Mutating an antibody against a Variovorax antitoxin domain

The target is the antitoxin Xre/MbcA/ParS-like toxin-binding domain-containing protein from Variovorax sp. Sphag1AA, possibly just one domain of it: MSSYLPPSHQILNAARDASGGDIARAMRWYRTEPIVALEFKTAERLVAEGRAGDVLRAMSFLEVGLGR

The starting binder is an antibody Fv: VH: QVQLQESGPGLVKPSETLSLTCSISGVSVSSLLSSWIRQSPGKGLEWIGYIYNTEIINYNPSLKSRLTISVDTSKNQFSLKITSVTAADTAVYYCASKLVAIGSPDEYWGQGTPVTVSS VL: EIVLTQSPATLSVSPGGRASLSCRASQSIGDVLSWYQQKPGQAPRLVIYGASFRATDISPRFSGSRSGTDFNLTISRMQSGDFAVYFCQQTYNPHLTFGQGTKLEIK

Here is the predicted structure of the unmutated complex.
């Protein structure tokens, strides 16, 4: 884990890995998908609020699509 | 293939409790954000409430005092109860679920079940 | 409560034509807006999410856009299956709301 990546890059890298390497899909999720457990806020909003840690913790419980 | 199906009585008397169940196949209810939505000619689509990961429940504030949403993981079902119903609760009721996964836009809807509140 | 106001209430378009539907949010919601299509006797179907992204298997004839709190759904080269009622929905906060709908009918 890169210790000096900006929080947004850490989250997008994790989302890309969870999306099978699809960065466009990860970016759409980051900007537009509400995170239910975090007050329906998008990852982008939560990062802007200084809550990137909450996003990373929530991502550890998210499932990759039905094909997995 | 994921499928949702509403079930319950189509006719409910005023002041009684409306009770509906949504049966889910093809995916675990624990993997879903699951919602109840209703539609009436006068009000269009109205979100009722949702449950996420069997624990997080949120209700439409205008209906909150009369609502219960619950899940039964052993039957792979989630349910809606509305107490003290009136004619204003007459609607088609839909269950709908969204997969809680990064980058998945997939939504699944039941066919809808009409419920009439009539004396 | 975030109110979504759709206009027009009814829009008449000839087959092959172009439709433009509007949804205005009562406050800023970023891009967190979806468009649903509903045909008679059917459940709503997601067509656009995140203001501008097409859902699975949705024709490129559908496009969405945002300017501030104003959102538009555009359908080009209208086909028979496109005549339906369209709803916008926001999921910006936990109190989810829908617009009242626009009926898109044959002129």
């Amino acid at each position: 884990m890169s210790s000096y990546l900006p929080p947004s890059h850490q989250i997008l890298n994790a989302a890309r890995d969870a999306s099978g390497g699809d960065i466009a899909r990860a970016m759409r999720w980051y900007r537009t998908e509400p995170i239910v457990a975090l007050e329906f806020k998008t990852a982008e909003r939560l990062v802007a609020e200084g809550r990137a840690g909450d996003v990373l913790r929530a991502m550890s419980f998210l499932e990759v699509g039905l094909g997995r | 293939q994921v499928q949702l199906q509403e079930s319950g009585p189509g006719l409910v008397k005023p002041s009684e409790t409306l009770s509906l169940t949504c049966s889910i196949s093809g995916v675990s209810v624990s993997s879903l954000l699951s919602s109840w939505i209703r539609q009436s000619p006068g009000k269009g689509l109205e979100w009722i409430g949702y449950i996420y990961n069997t624990e997080i429940i949120n209700y439409n504030p205008s209906l909150k005092s009369r609502l219960t949403i619950s899940v039964d993981t052993s039957k792979n079902q989630f349910s809606l109860k509305i107490t003290s119903v009136t004619a204003a609760d007459t609607a088609v009721y839909y269950c709908a679920s969204k997969l809680v996964a990064i980058g998945s836009p997939d939504e699944y809807w039941g066919q809808g079940t009409p419920v009439t509140v009539s004396s | 409560e975030i109110v979504l106001t759709q206009s027009p209430a009814t829009l008449s378009v000839s087959p092959g034509g172009r439709a433009s539907l509007s949804c205005r949010a009562s406050q800023s919601i970023g891009d967190v807006l979806s468009w649903y299509q509903q045909k008679p006797g059917q459940a709503p179907r997601l067509v656009i999410y995140g203001a501008s992204f097409r859902a699975t298997d949705i024709s490129p004839r559908f496009s969405g856009s945002r300017s501030g709190t104003d959102f538009n759904l555009t359908i080009s080269r209208m086909q028979s299956g496109d005549f339906a009622v369209y709803f916008c929905q926001q999921t910006y906060n936990p109190h989810l709301t829908f617009g009242q709908g626009t009926k898109l009918e044959i002129k």

The site combines the target's helical Arg25, Arg28 and Arg31, a loop carrying Glu33, Val36 and Phe40, and a hydrophobic patch around Trp29, Met59 and Leu62. Numbering is sequential along each chain. All structures and binding outcomes here are computed, not measured.

What happens with aspartate in place of heavy-chain Ser104, a CDR-H3 residue with no steady target contact?

Prediction: Predicted binding is improved, and the mutation is kept. Aspartate lies against the target's Arg25 and forms a salt bridge with Arg28. Its negative charge probably suits these neighboring arginines.

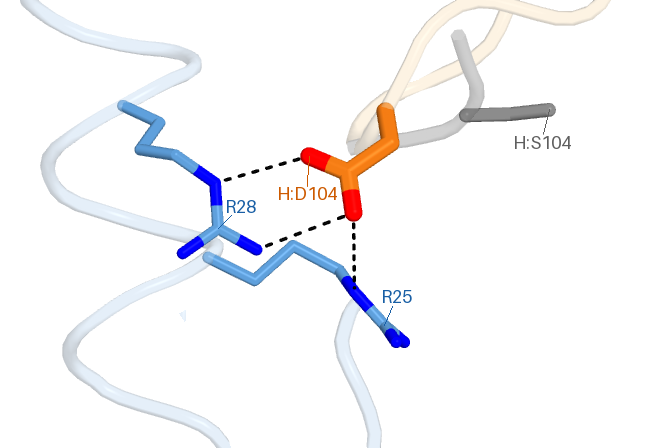
Aspartate in place of heavy-chain Ser104, with Arg25 and Arg28; close-ups show the old side chain gray, the new one orange and target residues blue. Throughout, dashed lines are the polar contacts of just the one model drawn; some don't hold up in repeat predictions, and the text doesn't count them.

Light-chain Pro94, in CDR-L3, rests against the target's Glu39 and Phe40. How does leucine fare there?

Prediction: The design is predicted to bind worse. Leucine keeps Glu39 but loses Phe40, and the pose shifts. Backbone hydrogen bonds form to the target's Arg25 and Arg45, while CDR-H3 loses Ala18, Met59 and Leu66. Proline's rigid ring may help seat the antibody.

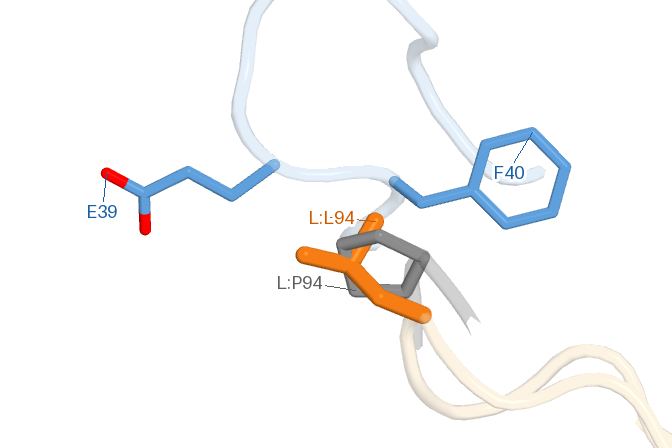
Leucine in place of light-chain Pro94, with the target's Glu39 and Phe40.

What about tryptophan in place of heavy-chain Gly103, which now only grazes the target's Ser19, Arg25 and Trp29?

Prediction: Predicted affinity decreases. Tryptophan meets the target's Ala18, Ser19 and Arg25, but heavy-chain Asp104 loses its contacts with Arg25 and Arg28. The bulky ring seems to gain its surface at the expense of a more useful charge pairing.

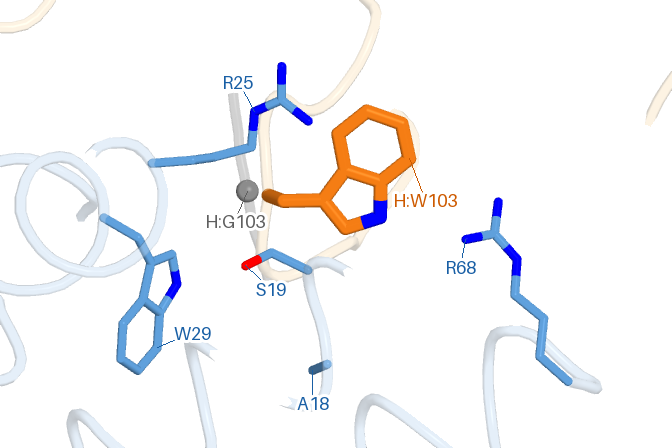
Tryptophan in place of heavy-chain Gly103, with the target's Ala18, Ser19, Arg25 and Trp29.

Light-chain Thr91, in CDR-L3, touches the target's Phe40. What does methionine do in its place?

Prediction: This mutation is predicted to boost binding and joins Asp104 in the best design so far. Methionine touches the same Phe40, so the contacts alone do not explain the gain. A longer, flexible, nonpolar side chain may fit the ring more snugly.

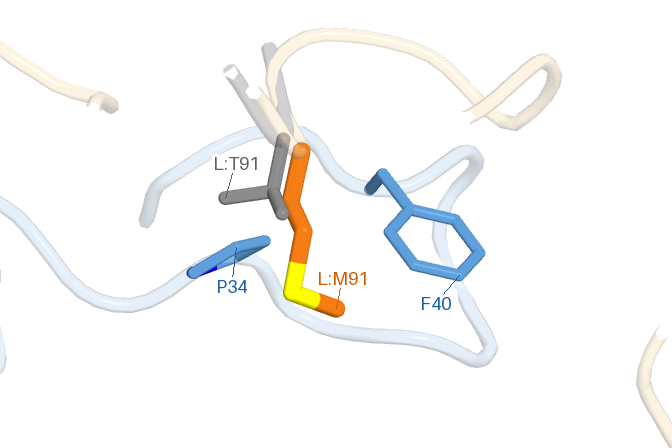
Methionine in place of light-chain Thr91, with the target's Pro34 and Phe40.

Heavy-chain Pro105 just brushes the target's Glu33. What follows from glutamine at this CDR-H3 position?

Prediction: Predicted binding is greatly reduced. Glutamine hydrogen-bonds to Glu33, but heavy-chain Val100 and Ala101 come away from the target's Leu62 and Leu66. Proline probably holds the loop in a shape that is worth more than the new bond.

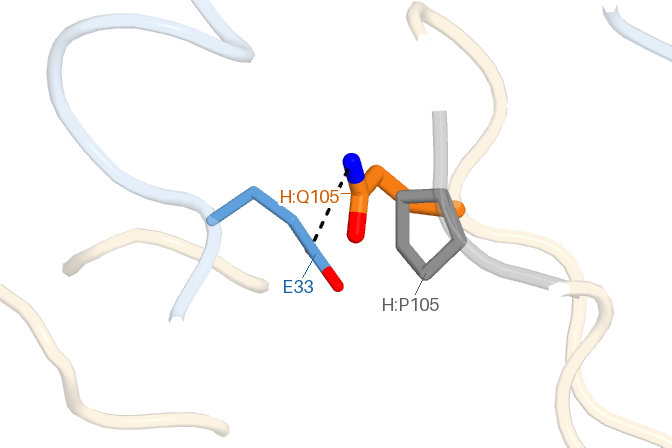
Glutamine in place of heavy-chain Pro105, with the target's Glu33.

How does the design respond to tyrosine in place of light-chain Phe53, which lies along the target's Arg28 and Thr32 from CDR-L2?

Prediction: Predicted binding is essentially unchanged, and phenylalanine stays. Tyrosine keeps both contacts and adds a hydrogen bond to the target's Arg31, while heavy-chain Ala101 loses Leu66. The new bond may do little more than replace bonds to water.

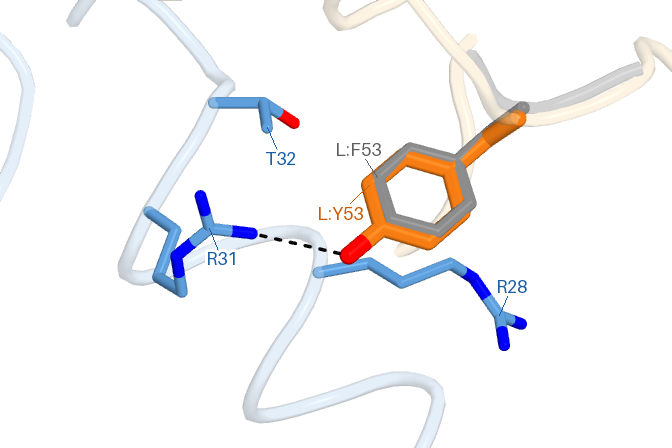
Tyrosine in place of light-chain Phe53, with the target's Arg28, Arg31 and Thr32.

Heavy-chain Ala101 sits against the target's Leu66. What if it becomes isoleucine?

Prediction: The antibody is less likely to bind, by the model. Isoleucine leaves Leu66 and only skims the target's Glu33. Despite some gains elsewhere, heavy-chain Lys98 loses its salt bridge to Glu33, and Ile102 loses the target's Ala18. The branched side chain appears to rearrange CDR-H3.

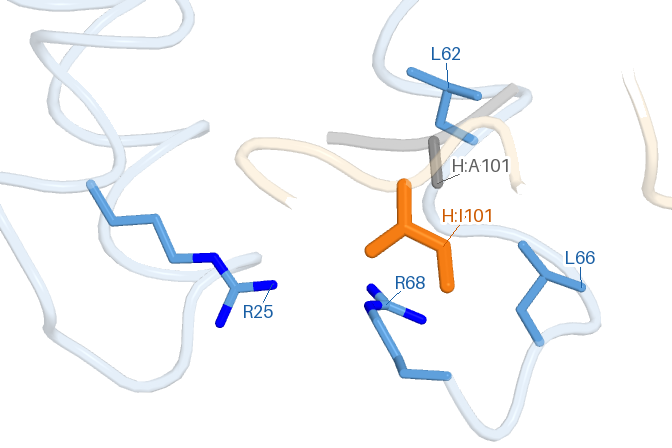
Isoleucine in place of heavy-chain Ala101, with the target's Arg25, Leu62, Leu66 and Arg68.

And leucine in place of light-chain Met91, which contacts the target's Phe40?

Prediction: Predicted affinity falls. Leucine still reaches Phe40, but heavy-chain Leu33 no longer does, and heavy-chain Asp104 loses a salt bridge to the target's Arg25. Since threonine and leucine both trail methionine, its unbranched shape may matter as well as its hydrophobicity.

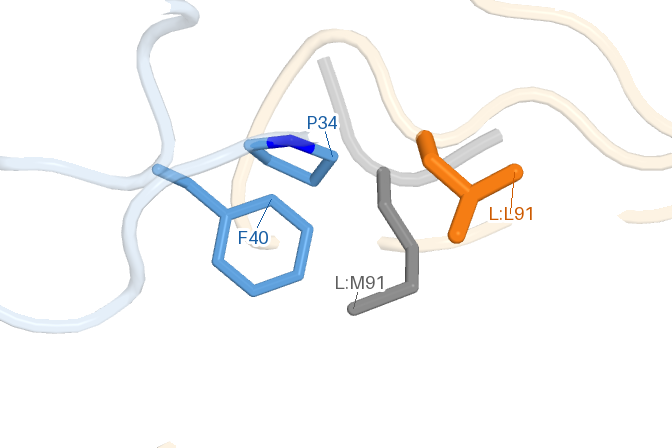
Leucine in place of light-chain Met91, with the target's Pro34 and Phe40.

Heavy-chain Lys98, in CDR-H3, forms a salt bridge with the target's Glu33. How does arginine compare?

Prediction: The design is predicted to bind about as well, so lysine remains. Arginine preserves the bridge, and heavy-chain Asp106 gains one to the target's Arg68, while Ala101 loses the target's Leu66. Either positive side chain seems to serve.

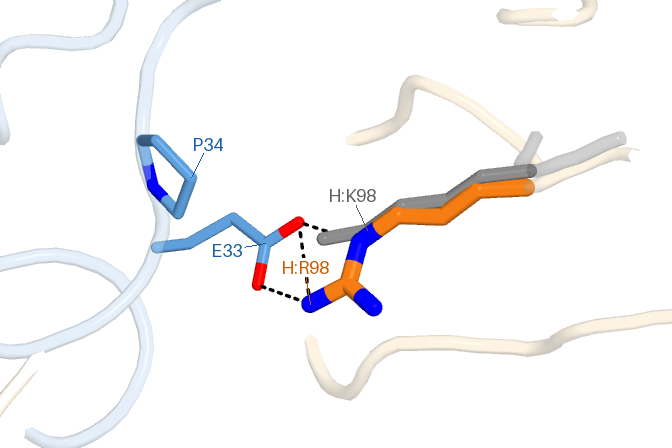
Arginine in place of heavy-chain Lys98, with the target's Glu33 and Pro34.

What is the effect of phenylalanine in place of heavy-chain Tyr50, a CDR-H2 residue touching the target's Phe40?

Prediction: The mutation is predicted to diminish binding. Phenylalanine contacts the target's Val36 as well as Phe40, but heavy-chain Leu33 loses Phe40. Tyrosine's hydroxyl makes no evident bond to the target, so any role it has may be in positioning neighbors.

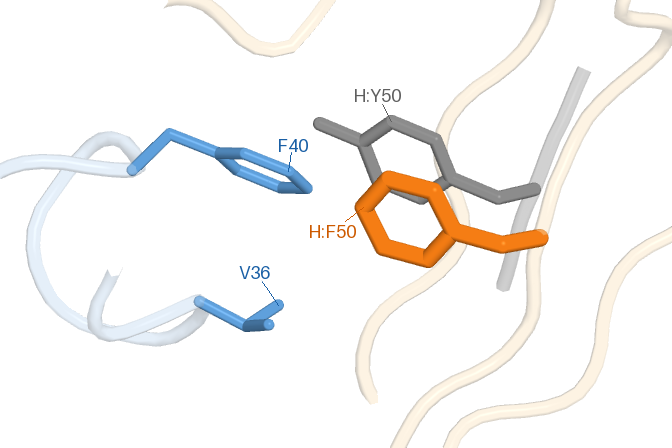
Phenylalanine in place of heavy-chain Tyr50, with the target's Val36 and Phe40.

Heavy-chain Asp104 now makes salt bridges with the target's Arg25 and Arg28. What does asparagine do there?

Prediction: Predicted binding is reduced. Asparagine leaves both arginines and makes only glancing contact with the target's Glu33, which also loses its bridge to heavy-chain Lys98. Asparagine is nearly the same shape as aspartate, which points to charge as the important property.

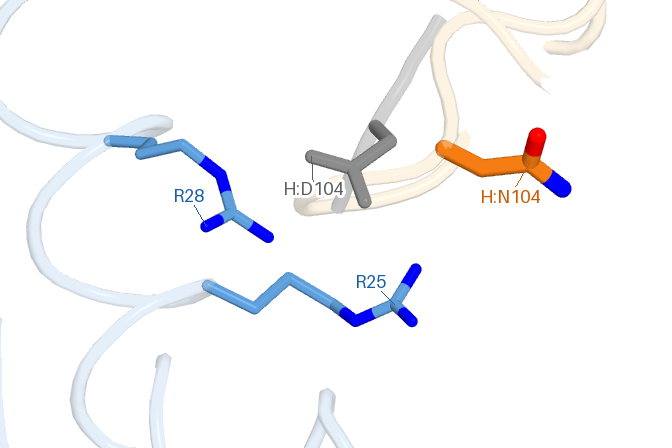
Asparagine in place of heavy-chain Asp104, with the target's Arg25 and Arg28.

Heavy-chain Leu99, in CDR-H3, has no consistent contact with the target. What comes of making it isoleucine?

Prediction: The design is predicted to bind worse. Isoleucine makes no steady contact either, leaving the result unexplained by the interface. Branching closer to the backbone might disturb the loop.

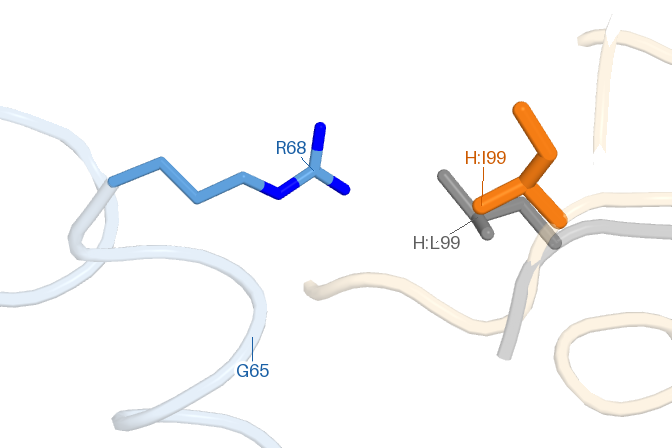
Isoleucine in place of heavy-chain Leu99, with the target's Gly65 and Arg68.

What about proline in place of heavy-chain Val27, a CDR-H1 residue without a lasting target contact?

Prediction: Predicted affinity decreases sharply. Proline also stays off the target, yet heavy-chain Asp104 loses its bridges to both arginines and Leu33 loses the target's Phe40. Valine may support the heavy-chain loops from behind, with proline also constraining the backbone.

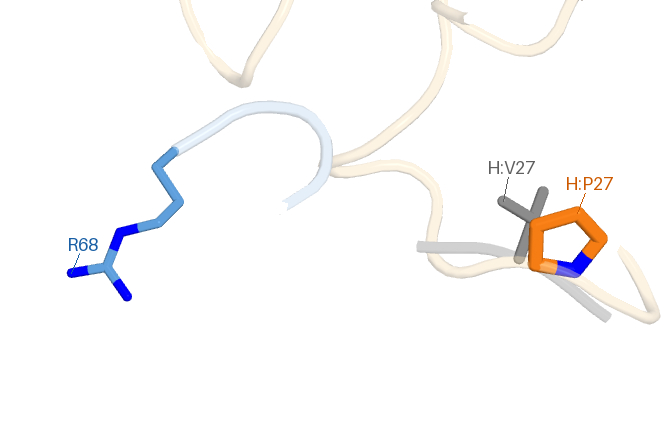
Proline in place of heavy-chain Val27, with the target's Arg68.

Heavy-chain Val100 leans on the target's Leu62. How does tyrosine fare in its place?

Prediction: By the model, this design is less likely to bind. Tyrosine keeps Leu62 without finding another partner, and heavy-chain Leu33 loses the target's Phe40. The larger ring may crowd a spot that suits a compact side chain.

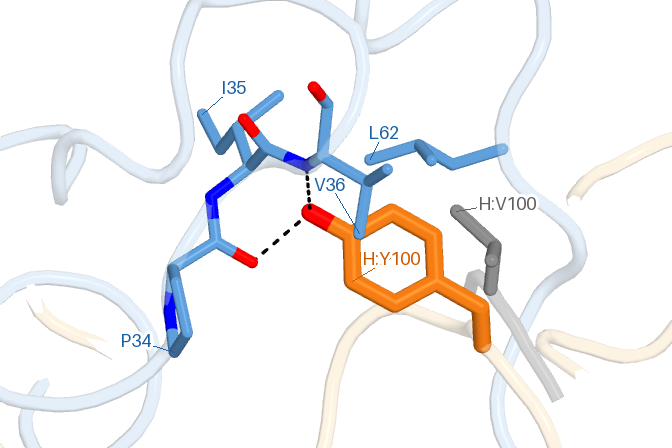
Tyrosine in place of heavy-chain Val100, with the target's Pro34, Ile35, Val36 and Leu62.

What happens with arginine in place of heavy-chain Tyr108, which ends CDR-H3 and makes no regular target contact?

Prediction: Predicted binding is about the same, and tyrosine is retained. Arginine likewise finds no partner on the target, and other contacts hold. This position probably lies outside the working interface.

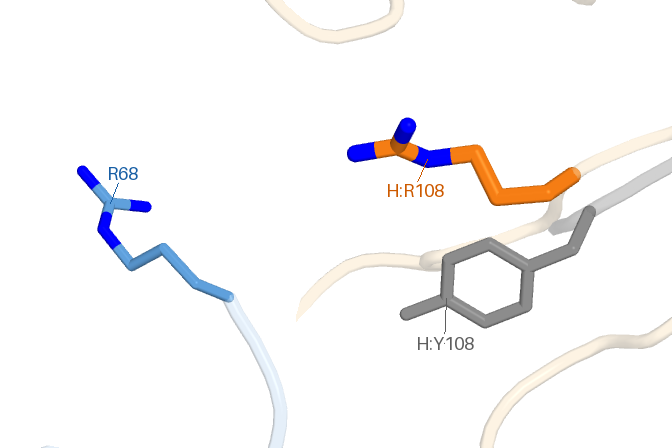
Arginine in place of heavy-chain Tyr108, with the target's Arg68.

How about tryptophan in place of heavy-chain Asp104, the partner of the target's Arg25 and Arg28?

Prediction: Predicted binding is reduced. Tryptophan lies against Arg25 but cannot form salt bridges. Serine, asparagine and tryptophan all fall short of aspartate, suggesting that neither polarity nor bulk substitutes for negative charge.

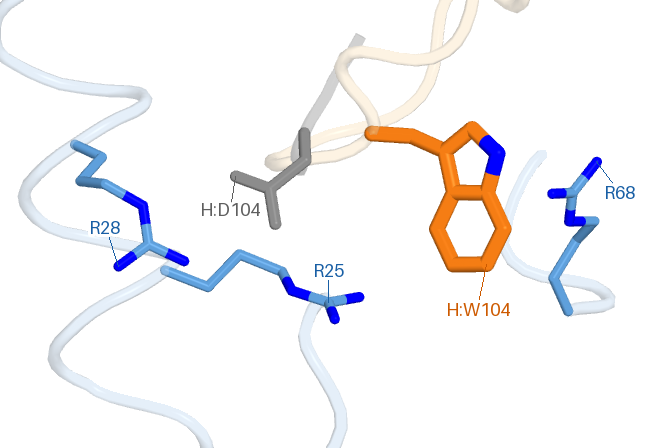
Tryptophan in place of heavy-chain Asp104, with the target's Arg25, Arg28 and Arg68.

What does glutamine do in place of heavy-chain Val27, which has no steady hold on the target?

Prediction: This mutation is predicted to diminish binding, though less than proline. Glutamine makes no steady contact, and again heavy-chain Asp104 loses its salt bridges and Leu33 loses the target's Phe40. The shared losses suggest that valine helps organize the loops.

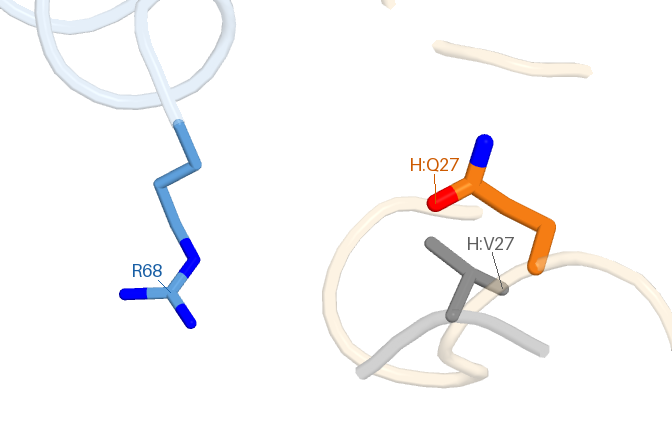
Glutamine in place of heavy-chain Val27, with the target's Arg68.

Light-chain Tyr49, a framework residue, hydrogen-bonds to the target's Arg28. What if it becomes phenylalanine?

Prediction: Predicted affinity increases, and the mutation is kept. The ring now rests against Arg28. Heavy-chain Pro105 settles against the target's Glu33 and light-chain Met91 reaches Pro34, though heavy-chain Val100 loses Leu62. With heavy-chain Asp104 already pairing with Arg28, a nonpolar face may serve it better than a hydroxyl.

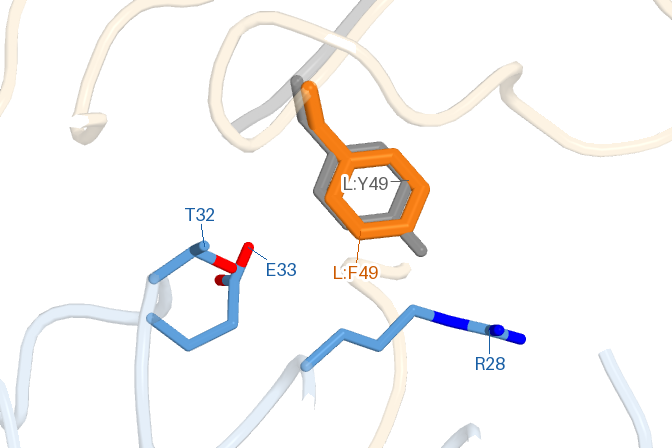
Phenylalanine in place of light-chain Tyr49, with the target's Arg28, Thr32 and Glu33.

The best design overall carries heavy-chain Asp104 with light-chain Met91 and Phe49. It has a confidently modelled interface and is predicted to bind far better than the start: VH: QVQLQESGPGLVKPSETLSLTCSISGVSVSSLLSSWIRQSPGKGLEWIGYIYNTEIINYNPSLKSRLTISVDTSKNQFSLKITSVTAADTAVYYCASKLVAIGDPDEYWGQGTPVTVSS VL: EIVLTQSPATLSVSPGGRASLSCRASQSIGDVLSWYQQKPGQAPRLVIFGASFRATDISPRFSGSRSGTDFNLTISRMQSGDFAVYFCQQMYNPHLTFGQGTKLEIK

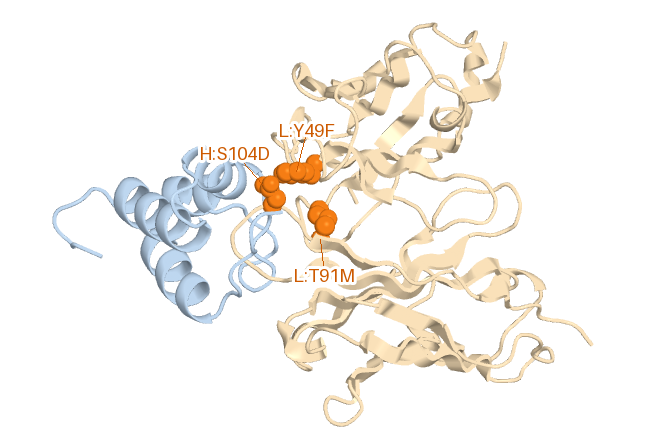
The final complex, with the target pale blue, the binder pale orange and side chains that differ from the start as orange spheres.

For the target's Arg25 and Arg28, the predictions favor a negative charge at heavy-chain 104, with aromatic rings at light-chain 49 and 53 alongside Arg28. The target's Glu33 pairs with lysine or arginine at heavy-chain 98. Around its Phe40, they favor methionine at light-chain 91, proline at light-chain 94 and tyrosine at heavy-chain 50.

Other contacts persist but are not tested by mutation. Heavy-chain Ile102 covers the target's Trp29, Met59 and Leu62 patch, heavy-chain Leu33 and Tyr52 meet its Val36, and light-chain Asp31 bridges to its Arg31.

The predictions argue against added bulk at heavy-chain 100, 101 and 103, and for keeping heavy-chain Pro105, Val27 and Leu99, which probably shape the loops. An extra hydrogen bond or contact is not enough by itself to raise predicted affinity, especially when it disturbs CDR-H3.